Side-chain replacements in an antibody Fv against VP5

The surface of VP5 that this antibody covers combines helices, neighbouring strands and a loop near the end of the chain, mixing hydrophobic patches with charged side chains. All structures and outcomes here are computer predictions, not measurements.

Target sequence: MKNIYAIRDLKTNYGNPVCDINDDAAKRGFMMAVEYGQNELSKMPQDFELVKIGTFDEDTGEIVPCVMEIIITGFECLRLISREENSNAEK

Starting Fv: VH: QVQLVQSGSELKKPGASVKVSCKASGYTFTKFDIHWVRQAPGQGLEWMGWIDTDTDTPTYADDFKGRFVFSLDTSVSTAYLQISSLKAEDTAVYYCARSRKGSFGLSYWGQGTLVTVSS VL: DIVMTQSPLSLPVTPGEPASISCKSSQSVYSKFSKKNYLAWYLQKPGQSPQLLIYWASNRASGVPDRFSGSGSGTDFTLKISRVEAEDVGVYYCKQDRSLSAFGQGTKLEIK

A model of the two together, with the target as the first chain:
Amino acid sequence: MKNIYAIRDLKTNYGNPVCDINDDAAKRGFMMAVEYGQNELSKMPQDFELVKIGTFDEDTGEIVPCVMEIIITGFECLRLISREENSNAEK
Amino acid sequence: QVQLVQSGSELKKPGASVKVSCKASGYTFTKFDIHWVRQAPGQGLEWMGWIDTDTDTPTYADDFKGRFVFSLDTSVSTAYLQISSLKAEDTAVYYCARSRKGSFGLSYWGQGTLVTVSS
Amino acid sequence: DIVMTQSPLSLPVTPGEPASISCKSSQSVYSKFSKKNYLAWYLQKPGQSPQLLIYWASNRASGVPDRFSGSGSGTDFTLKISRVEAEDVGVYYCKQDRSLSAFGQGTKLEIK
Repeated sequence: MKNIYAIRDLKTNYGNPVCDINDDAAKRGFMMAVEYGQNELSKMPQDFELVKIGTFDEDTGEIVPCVMEIIITGFECLRLISREENSNAEK
Repeated sequence: QVQLVQSGSELKKPGASVKVSCKASGYTFTKFDIHWVRQAPGQGLEWMGWIDTDTDTPTYADDFKGRFVFSLDTSVSTAYLQISSLKAEDTAVYYCARSRKGSFGLSYWGQGTLVTVSS
Repeated sequence: DIVMTQSPLSLPVTPGEPASISCKSSQSVYSKFSKKNYLAWYLQKPGQSPQLLIYWASNRASGVPDRFSGSGSGTDFTLKISRVEAEDVGVYYCKQDRSLSAFGQGTKLEIK
């Protein structure tokens, strides 16, 4: 059983859905994409958010939608990303 | 300069409790997370879990759910590991280490705290 | 849970010779969001705390000599030392950071 996530562009629509192990793994991936990506998400993270939209059963192929849940916003990622010079050794 | 300084070694009897401290300096404590890593004598490293220093929210690896509690005192930039109902197999060196939020790369480590549990 | 398996567990090497350590994960450590493999390598020298060598499978941490290199993706990863020096002795660990975190068992590198 995996969760289904999407990156929601607050000014347009949802990106392609992606399965991930759990909320923490998806959140970690999203935060790293915000910090180190080379696209609109990294350049304008305030316009995006990570949402959970359902589950996927790997054994049966069944998709079950859920009430959309915001996992983390791009704005919150900006607040959490450290700007201290000594943090570069922990990338 | 980032530093993590841990409390001194502990000698305990089975059934007792211990609280290891990890005092951070040289950075804004709540902007980075703290992880705990165990190393039993002659054994490898075991990741025990981490604590989000902004939200004071611990997360434990499965083998460390129960008797192990992570906590913080942000007023003195200090993380704590508490182990209750100590067993002989808890004898180990316990390390704290720092990561960025959202990343689990551990570039800064404490010196380790030896906890010895003997009857 | 993602289980990390290292090989070999003991690695005797003649100084100046290359060394290679394998790390395999039970599941992919690749994130489709960040497009990174969440695989790191650590060295614990005798009597010392661990130190980060490689992050994201192939990036050297600050201050790590260029004789250390990491490669691989998904589930199969390799740490290489092009010319082993005496200061390289210790135990090498891979660590996945994709789902919670977990270390491999370690590889003890020794000078023979």

Numbering is sequential along each chain. Binder residues are labelled VH or VL, and unlabelled residues belong to VP5. Each mutant is made from, and compared with, the working design, the best so far.

In the presence of VH p.Arg98His/p.Gly105Arg, predicted binding appears diminished. Neither original CDR-H3 residue touches the target steadily, and the mutant has no reliable modelled placement, so contacts cannot explain the loss.

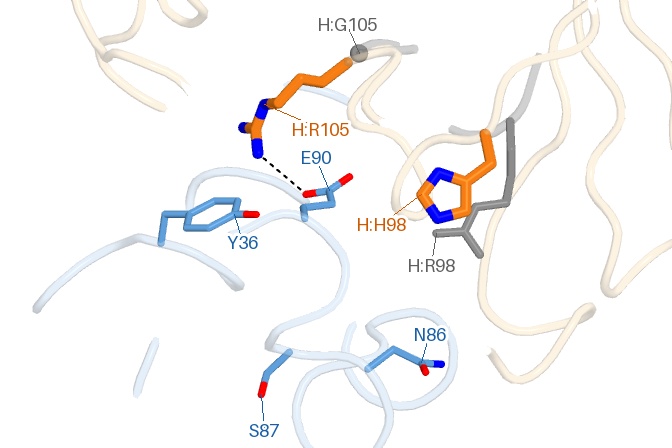
VH p.Arg98His/p.Gly105Arg near Tyr36, Ser87 and Glu90, with old side chains gray, new ones orange and target residues blue. Only one of the repeated predictions is pictured each time, with dashes for its possible hydrogen bonds; the text goes by what most predictions agree on, which may be fewer bonds.

With VL p.Lys32Pro/p.Leu100Phe, the binder is predicted to bind more tightly. The CDR-L1 proline rests against Val18, as the lysine did, and may stiffen its loop. In CDR-L3, the phenylalanine only grazes Asp24 and Arg28, and the backbone hydrogen bond to Arg28 passes from VL position 100 to VL Arg98. Neither replacement can be credited alone, and both enter the working design.

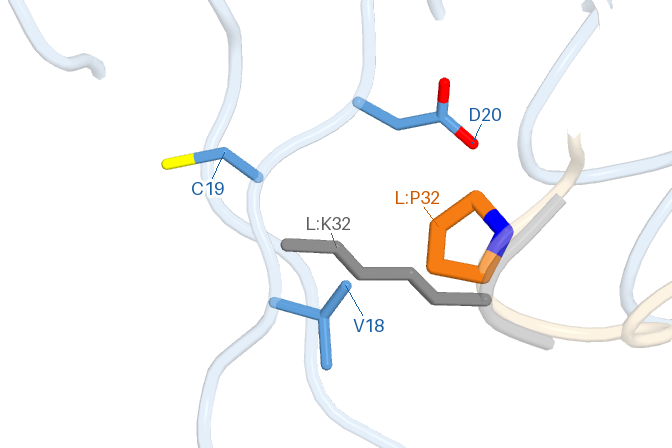
VL p.Lys32Pro beside Val18, Cys19 and Asp20.

Modelling VH p.Arg100Asn/p.Gly102Gln suggests much poorer binding. VH Arg100 in CDR-H3 forms a salt bridge with Glu35 and hydrogen bonds to Tyr36 and the Ser82 backbone, whereas asparagine merely brushes Ser82 and Glu84. The glutamine reaches Met31, Met32 and Ile81 and bonds to Glu35, but the binder shifts and loses other contacts with Glu90 and Lys91. New contacts need not make up for old ones.

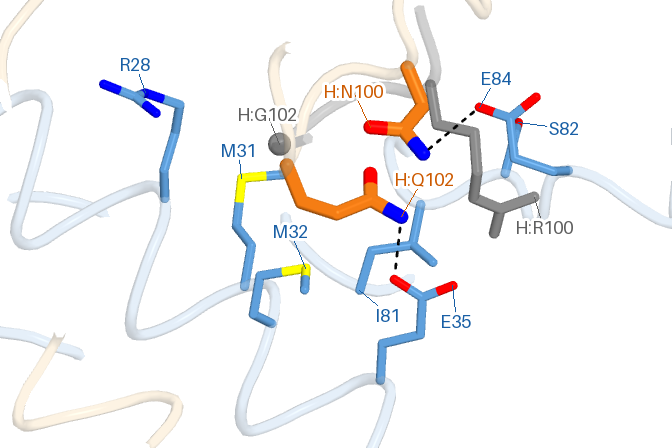
VH p.Arg100Asn/p.Gly102Gln with Met31, Met32, Glu35 and Ser82.

The prediction for VH p.Ser107Tyr is improved binding. This CDR-H3 serine touches Glu90, while tyrosine lies against both Glu90 and Lys91, its ring probably suiting their aliphatic stems. VH Arg98 trades a salt bridge with Glu90 for a hydrogen bond to the Lys91 backbone, and VH Tyr108 also moves onto Lys91. The tyrosine is carried forward.

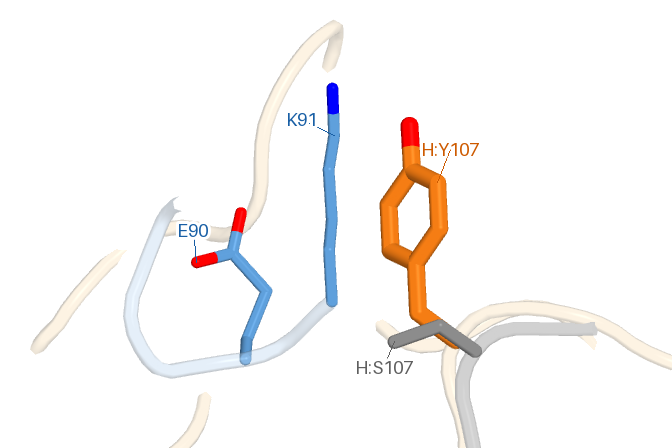
VH p.Ser107Tyr against Glu90 and Lys91.

In the presence of VH p.Lys101Ala, predicted binding appears greatly diminished. The CDR-H3 lysine lies against Leu80, and the alanine mutant cannot be placed with confidence. Lysine's long hydrocarbon stem may supply packing that a methyl group cannot.

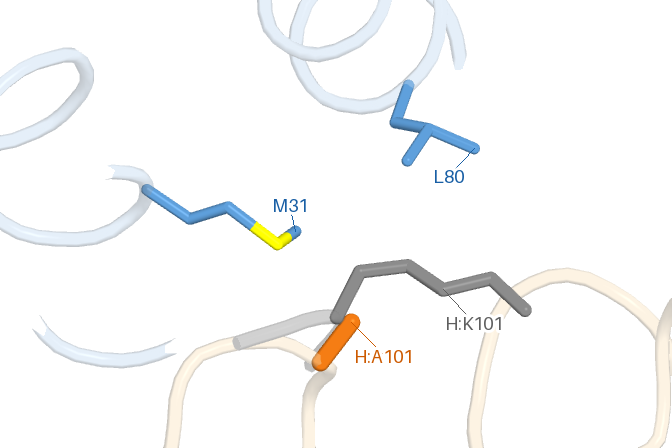
VH p.Lys101Ala near Met31 and Leu80.

With VH p.Arg100Asn/p.Tyr107His, the binder is expected to bind far less tightly. Asparagine hydrogen-bonds to Glu90 but gives up the arginine's links to Glu35, Tyr36 and Ser82. Histidine touches Ala89 and Glu90, no longer Lys91. Either replacement could be responsible.

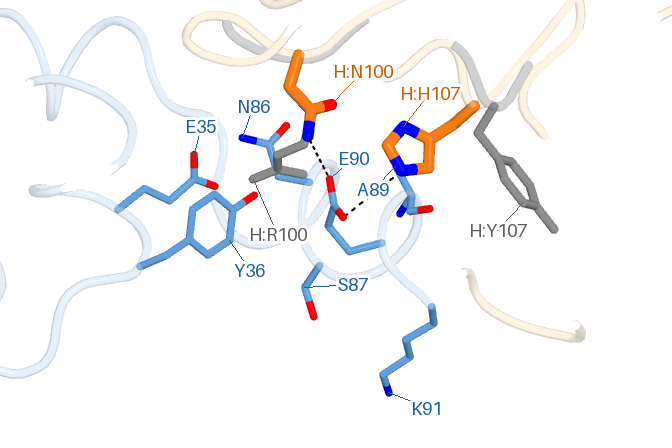
VH p.Arg100Asn/p.Tyr107His with Glu35, Tyr36, Glu90 and Lys91.

Modelling VH p.Arg98His alone suggests poorer binding. The shorter histidine loses the hydrogen bond to the Lys91 backbone and scarcely reaches Ser87, while VH Arg100 slips off Ala89 and Lys91. The arginine may help organize CDR-H3 against the target's terminal loop.

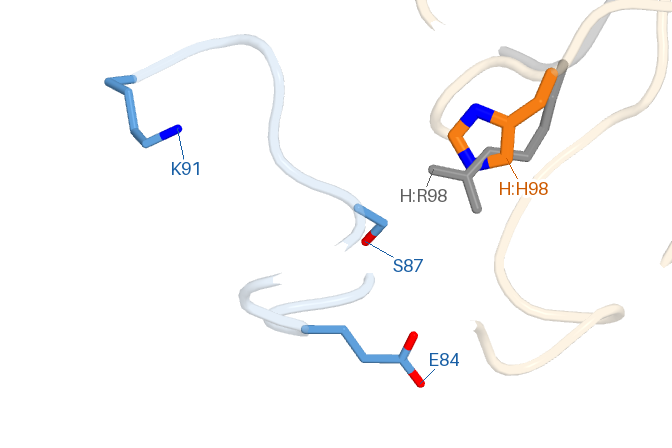
VH p.Arg98His with Glu84, Ser87 and Lys91.

The prediction for VH p.Tyr107Thr is poorer binding. Threonine hydrogen-bonds to Glu90 but leaves Lys91, and VH Arg98 loses its bond there too. As with the original serine, a small hydroxyl side chain seems to cover too little of this loop.

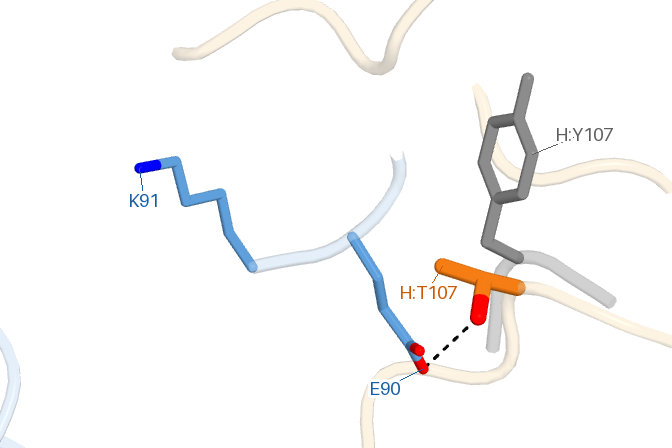
VH p.Tyr107Thr beside Glu90 and Lys91.

In the presence of VH p.Thr55Asp/p.Gly105Ser, predicted binding appears enhanced. VH position 55 in CDR-H2 makes no stable contact before or after, and VH position 105 only skims Glu90 with either residue. The contacts do not explain the gain, but both replacements join the working design.

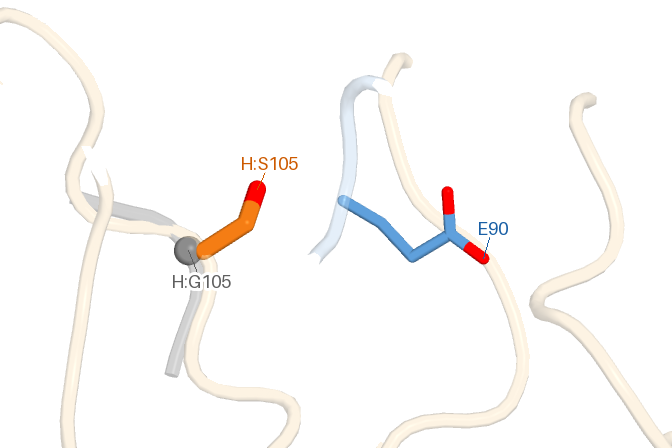
VH p.Gly105Ser near Glu90.

With VH p.Arg100Leu/p.Tyr107Ala, the binder is predicted to bind much less tightly, and its position becomes uncertain. Leucine cannot reproduce the arginine's polar bonds to Glu35, Tyr36 and Ser82, and alanine lacks the ring that spans Glu90 and Lys91. Both losses may contribute.

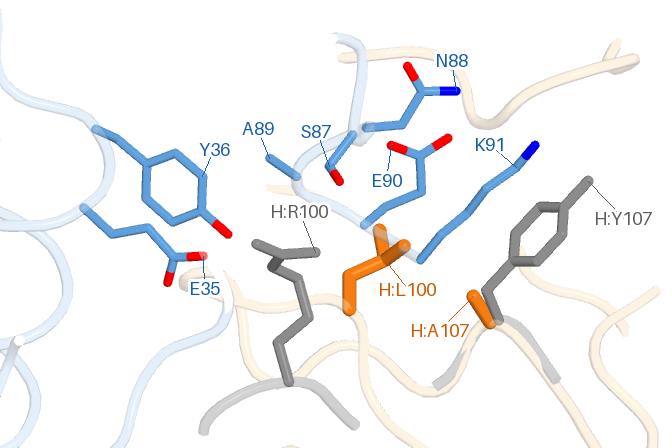
VH p.Arg100Leu/p.Tyr107Ala laid onto the earlier design's pose, near Glu35, Tyr36, Glu90 and Lys91.

Modelling VL p.Tyr38Met suggests better binding. Both side chains at this CDR-L1 position meet Met32, and flexible, nonpolar methionine may fit it more comfortably. Elsewhere, VL Phe100 settles against Asp24 and VL Phe33 leaves Asp20. The methionine is kept.

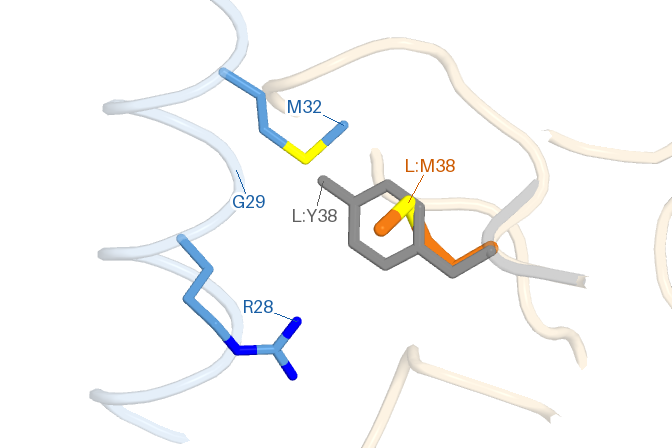
VL p.Tyr38Met with Arg28, Gly29 and Met32.

The prediction for VL p.Ser62His is essentially unchanged binding. In CDR-L2, histidine keeps the backbone hydrogen bond to Glu90 but exchanges the serine's side-chain bond for contact with Lys91. VL Tyr55 gains a bond to Glu90, perhaps compensating. The serine stays.

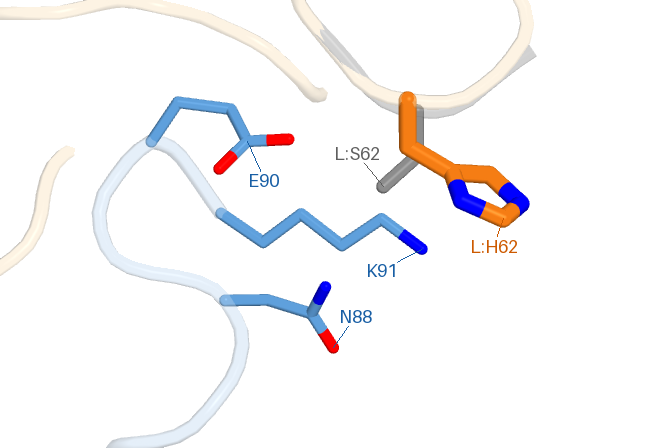
VL p.Ser62His with Asn88, Glu90 and Lys91.

In the presence of VH p.Lys101Arg/p.Ser103Ala, predicted binding appears about the same. Arginine preserves the Leu80 contact and adds Met31, consistent with a need for a long side chain here. Alanine sits against Met32, which the serine hardly touches. The pair is not adopted.

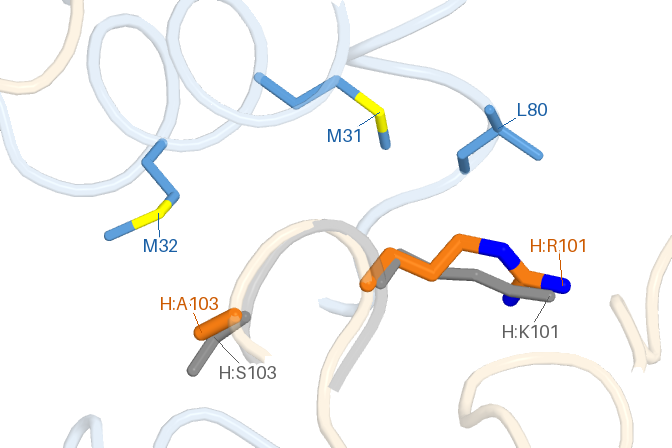
VH p.Lys101Arg/p.Ser103Ala with Met31, Met32 and Leu80.

With VH p.Arg98Phe/p.Tyr107Trp, the binder is expected to bind less tightly. Phenylalanine loses the arginine's bond to the Lys91 backbone, and tryptophan retains only Glu90. VH Arg100 and VH Tyr108 also leave Lys91, so the added aromatic bulk accompanies a looser hold on that residue.

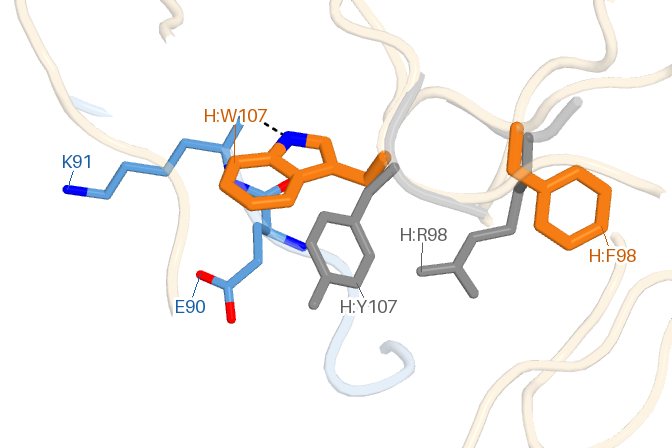
VH p.Arg98Phe/p.Tyr107Trp beside Glu90 and Lys91.

Modelling VH p.Asp54Glu/VL p.Pro32Leu suggests poorer binding. In CDR-H2, glutamate keeps the Leu80 contact and escapes the like charge of Glu76, but forfeits the salt bridge with Arg79. Leucine loses the proline's fit against Val18 and Asp20, only brushing Cys19. The two effects cannot be separated.

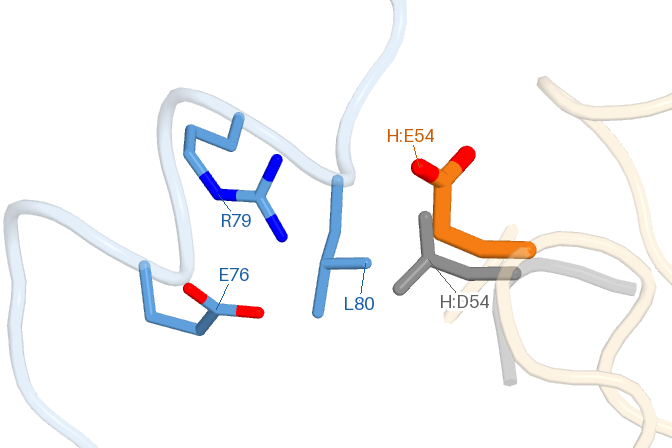
VH p.Asp54Glu with Glu76, Arg79 and Leu80.

The prediction for VH p.Lys31Gly is little change in binding. This CDR-H1 lysine hydrogen-bonds to the Arg79 backbone, while glycine just grazes Leu80 and Ser82. New contacts from VH Thr28 and VH Phe32 to Glu84 may offset the loss. The lysine is retained.

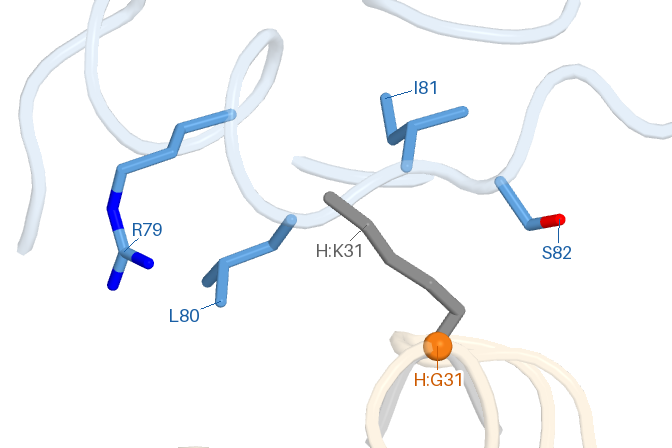
VH p.Lys31Gly near Arg79, Leu80 and Ser82.

The best design overall carries VH p.Thr55Asp/p.Gly105Ser/p.Ser107Tyr and VL p.Lys32Pro/p.Tyr38Met/p.Leu100Phe. It is predicted to bind far better than the starting Fv, with a confidently modelled interface.

Final Fv: VH: QVQLVQSGSELKKPGASVKVSCKASGYTFTKFDIHWVRQAPGQGLEWMGWIDTDDDTPTYADDFKGRFVFSLDTSVSTAYLQISSLKAEDTAVYYCARSRKGSFSLYYWGQGTLVTVSS VL: DIVMTQSPLSLPVTPGEPASISCKSSQSVYSPFSKKNMLAWYLQKPGQSPQLLIYWASNRASGVPDRFSGSGSGTDFTLKISRVEAEDVGVYYCKQDRSFSAFGQGTKLEIK

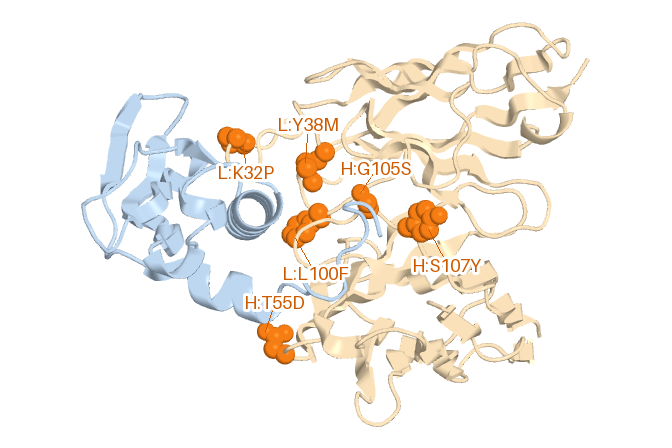
The whole final complex, with VP5 pale blue, the binder pale orange and side chains that differ from the start as orange spheres.

Against VP5, the predictions favor a CDR-H3 with long side chains at several points. VH Arg100 engages Glu35 and Tyr36, and every mutant lacking it fares much worse, though each carries a second replacement. VH Arg98 bonds to the Lys91 backbone, VH Tyr107 spans Glu90 and Lys91, and VH position 101 suits lysine, or apparently arginine, against Leu80. In CDR-H2, VH Asp54 pairs with Arg79.

On the light chain, the favored design offers nonpolar side chains: VL Pro32 at Val18, VL Met38 at Met32, and VL Phe33, never varied, in the patch around Ile7, Val18 and Leu50. VL Arg98 supplies a positive charge for Asp20, while VL position 62 and VH position 31 look more tolerant. The predictions argue against shortening VH Arg100 or VH Lys101, replacing VH Arg98, or trading the ring of VH Tyr107 for a small polar group, even one that adds a hydrogen bond.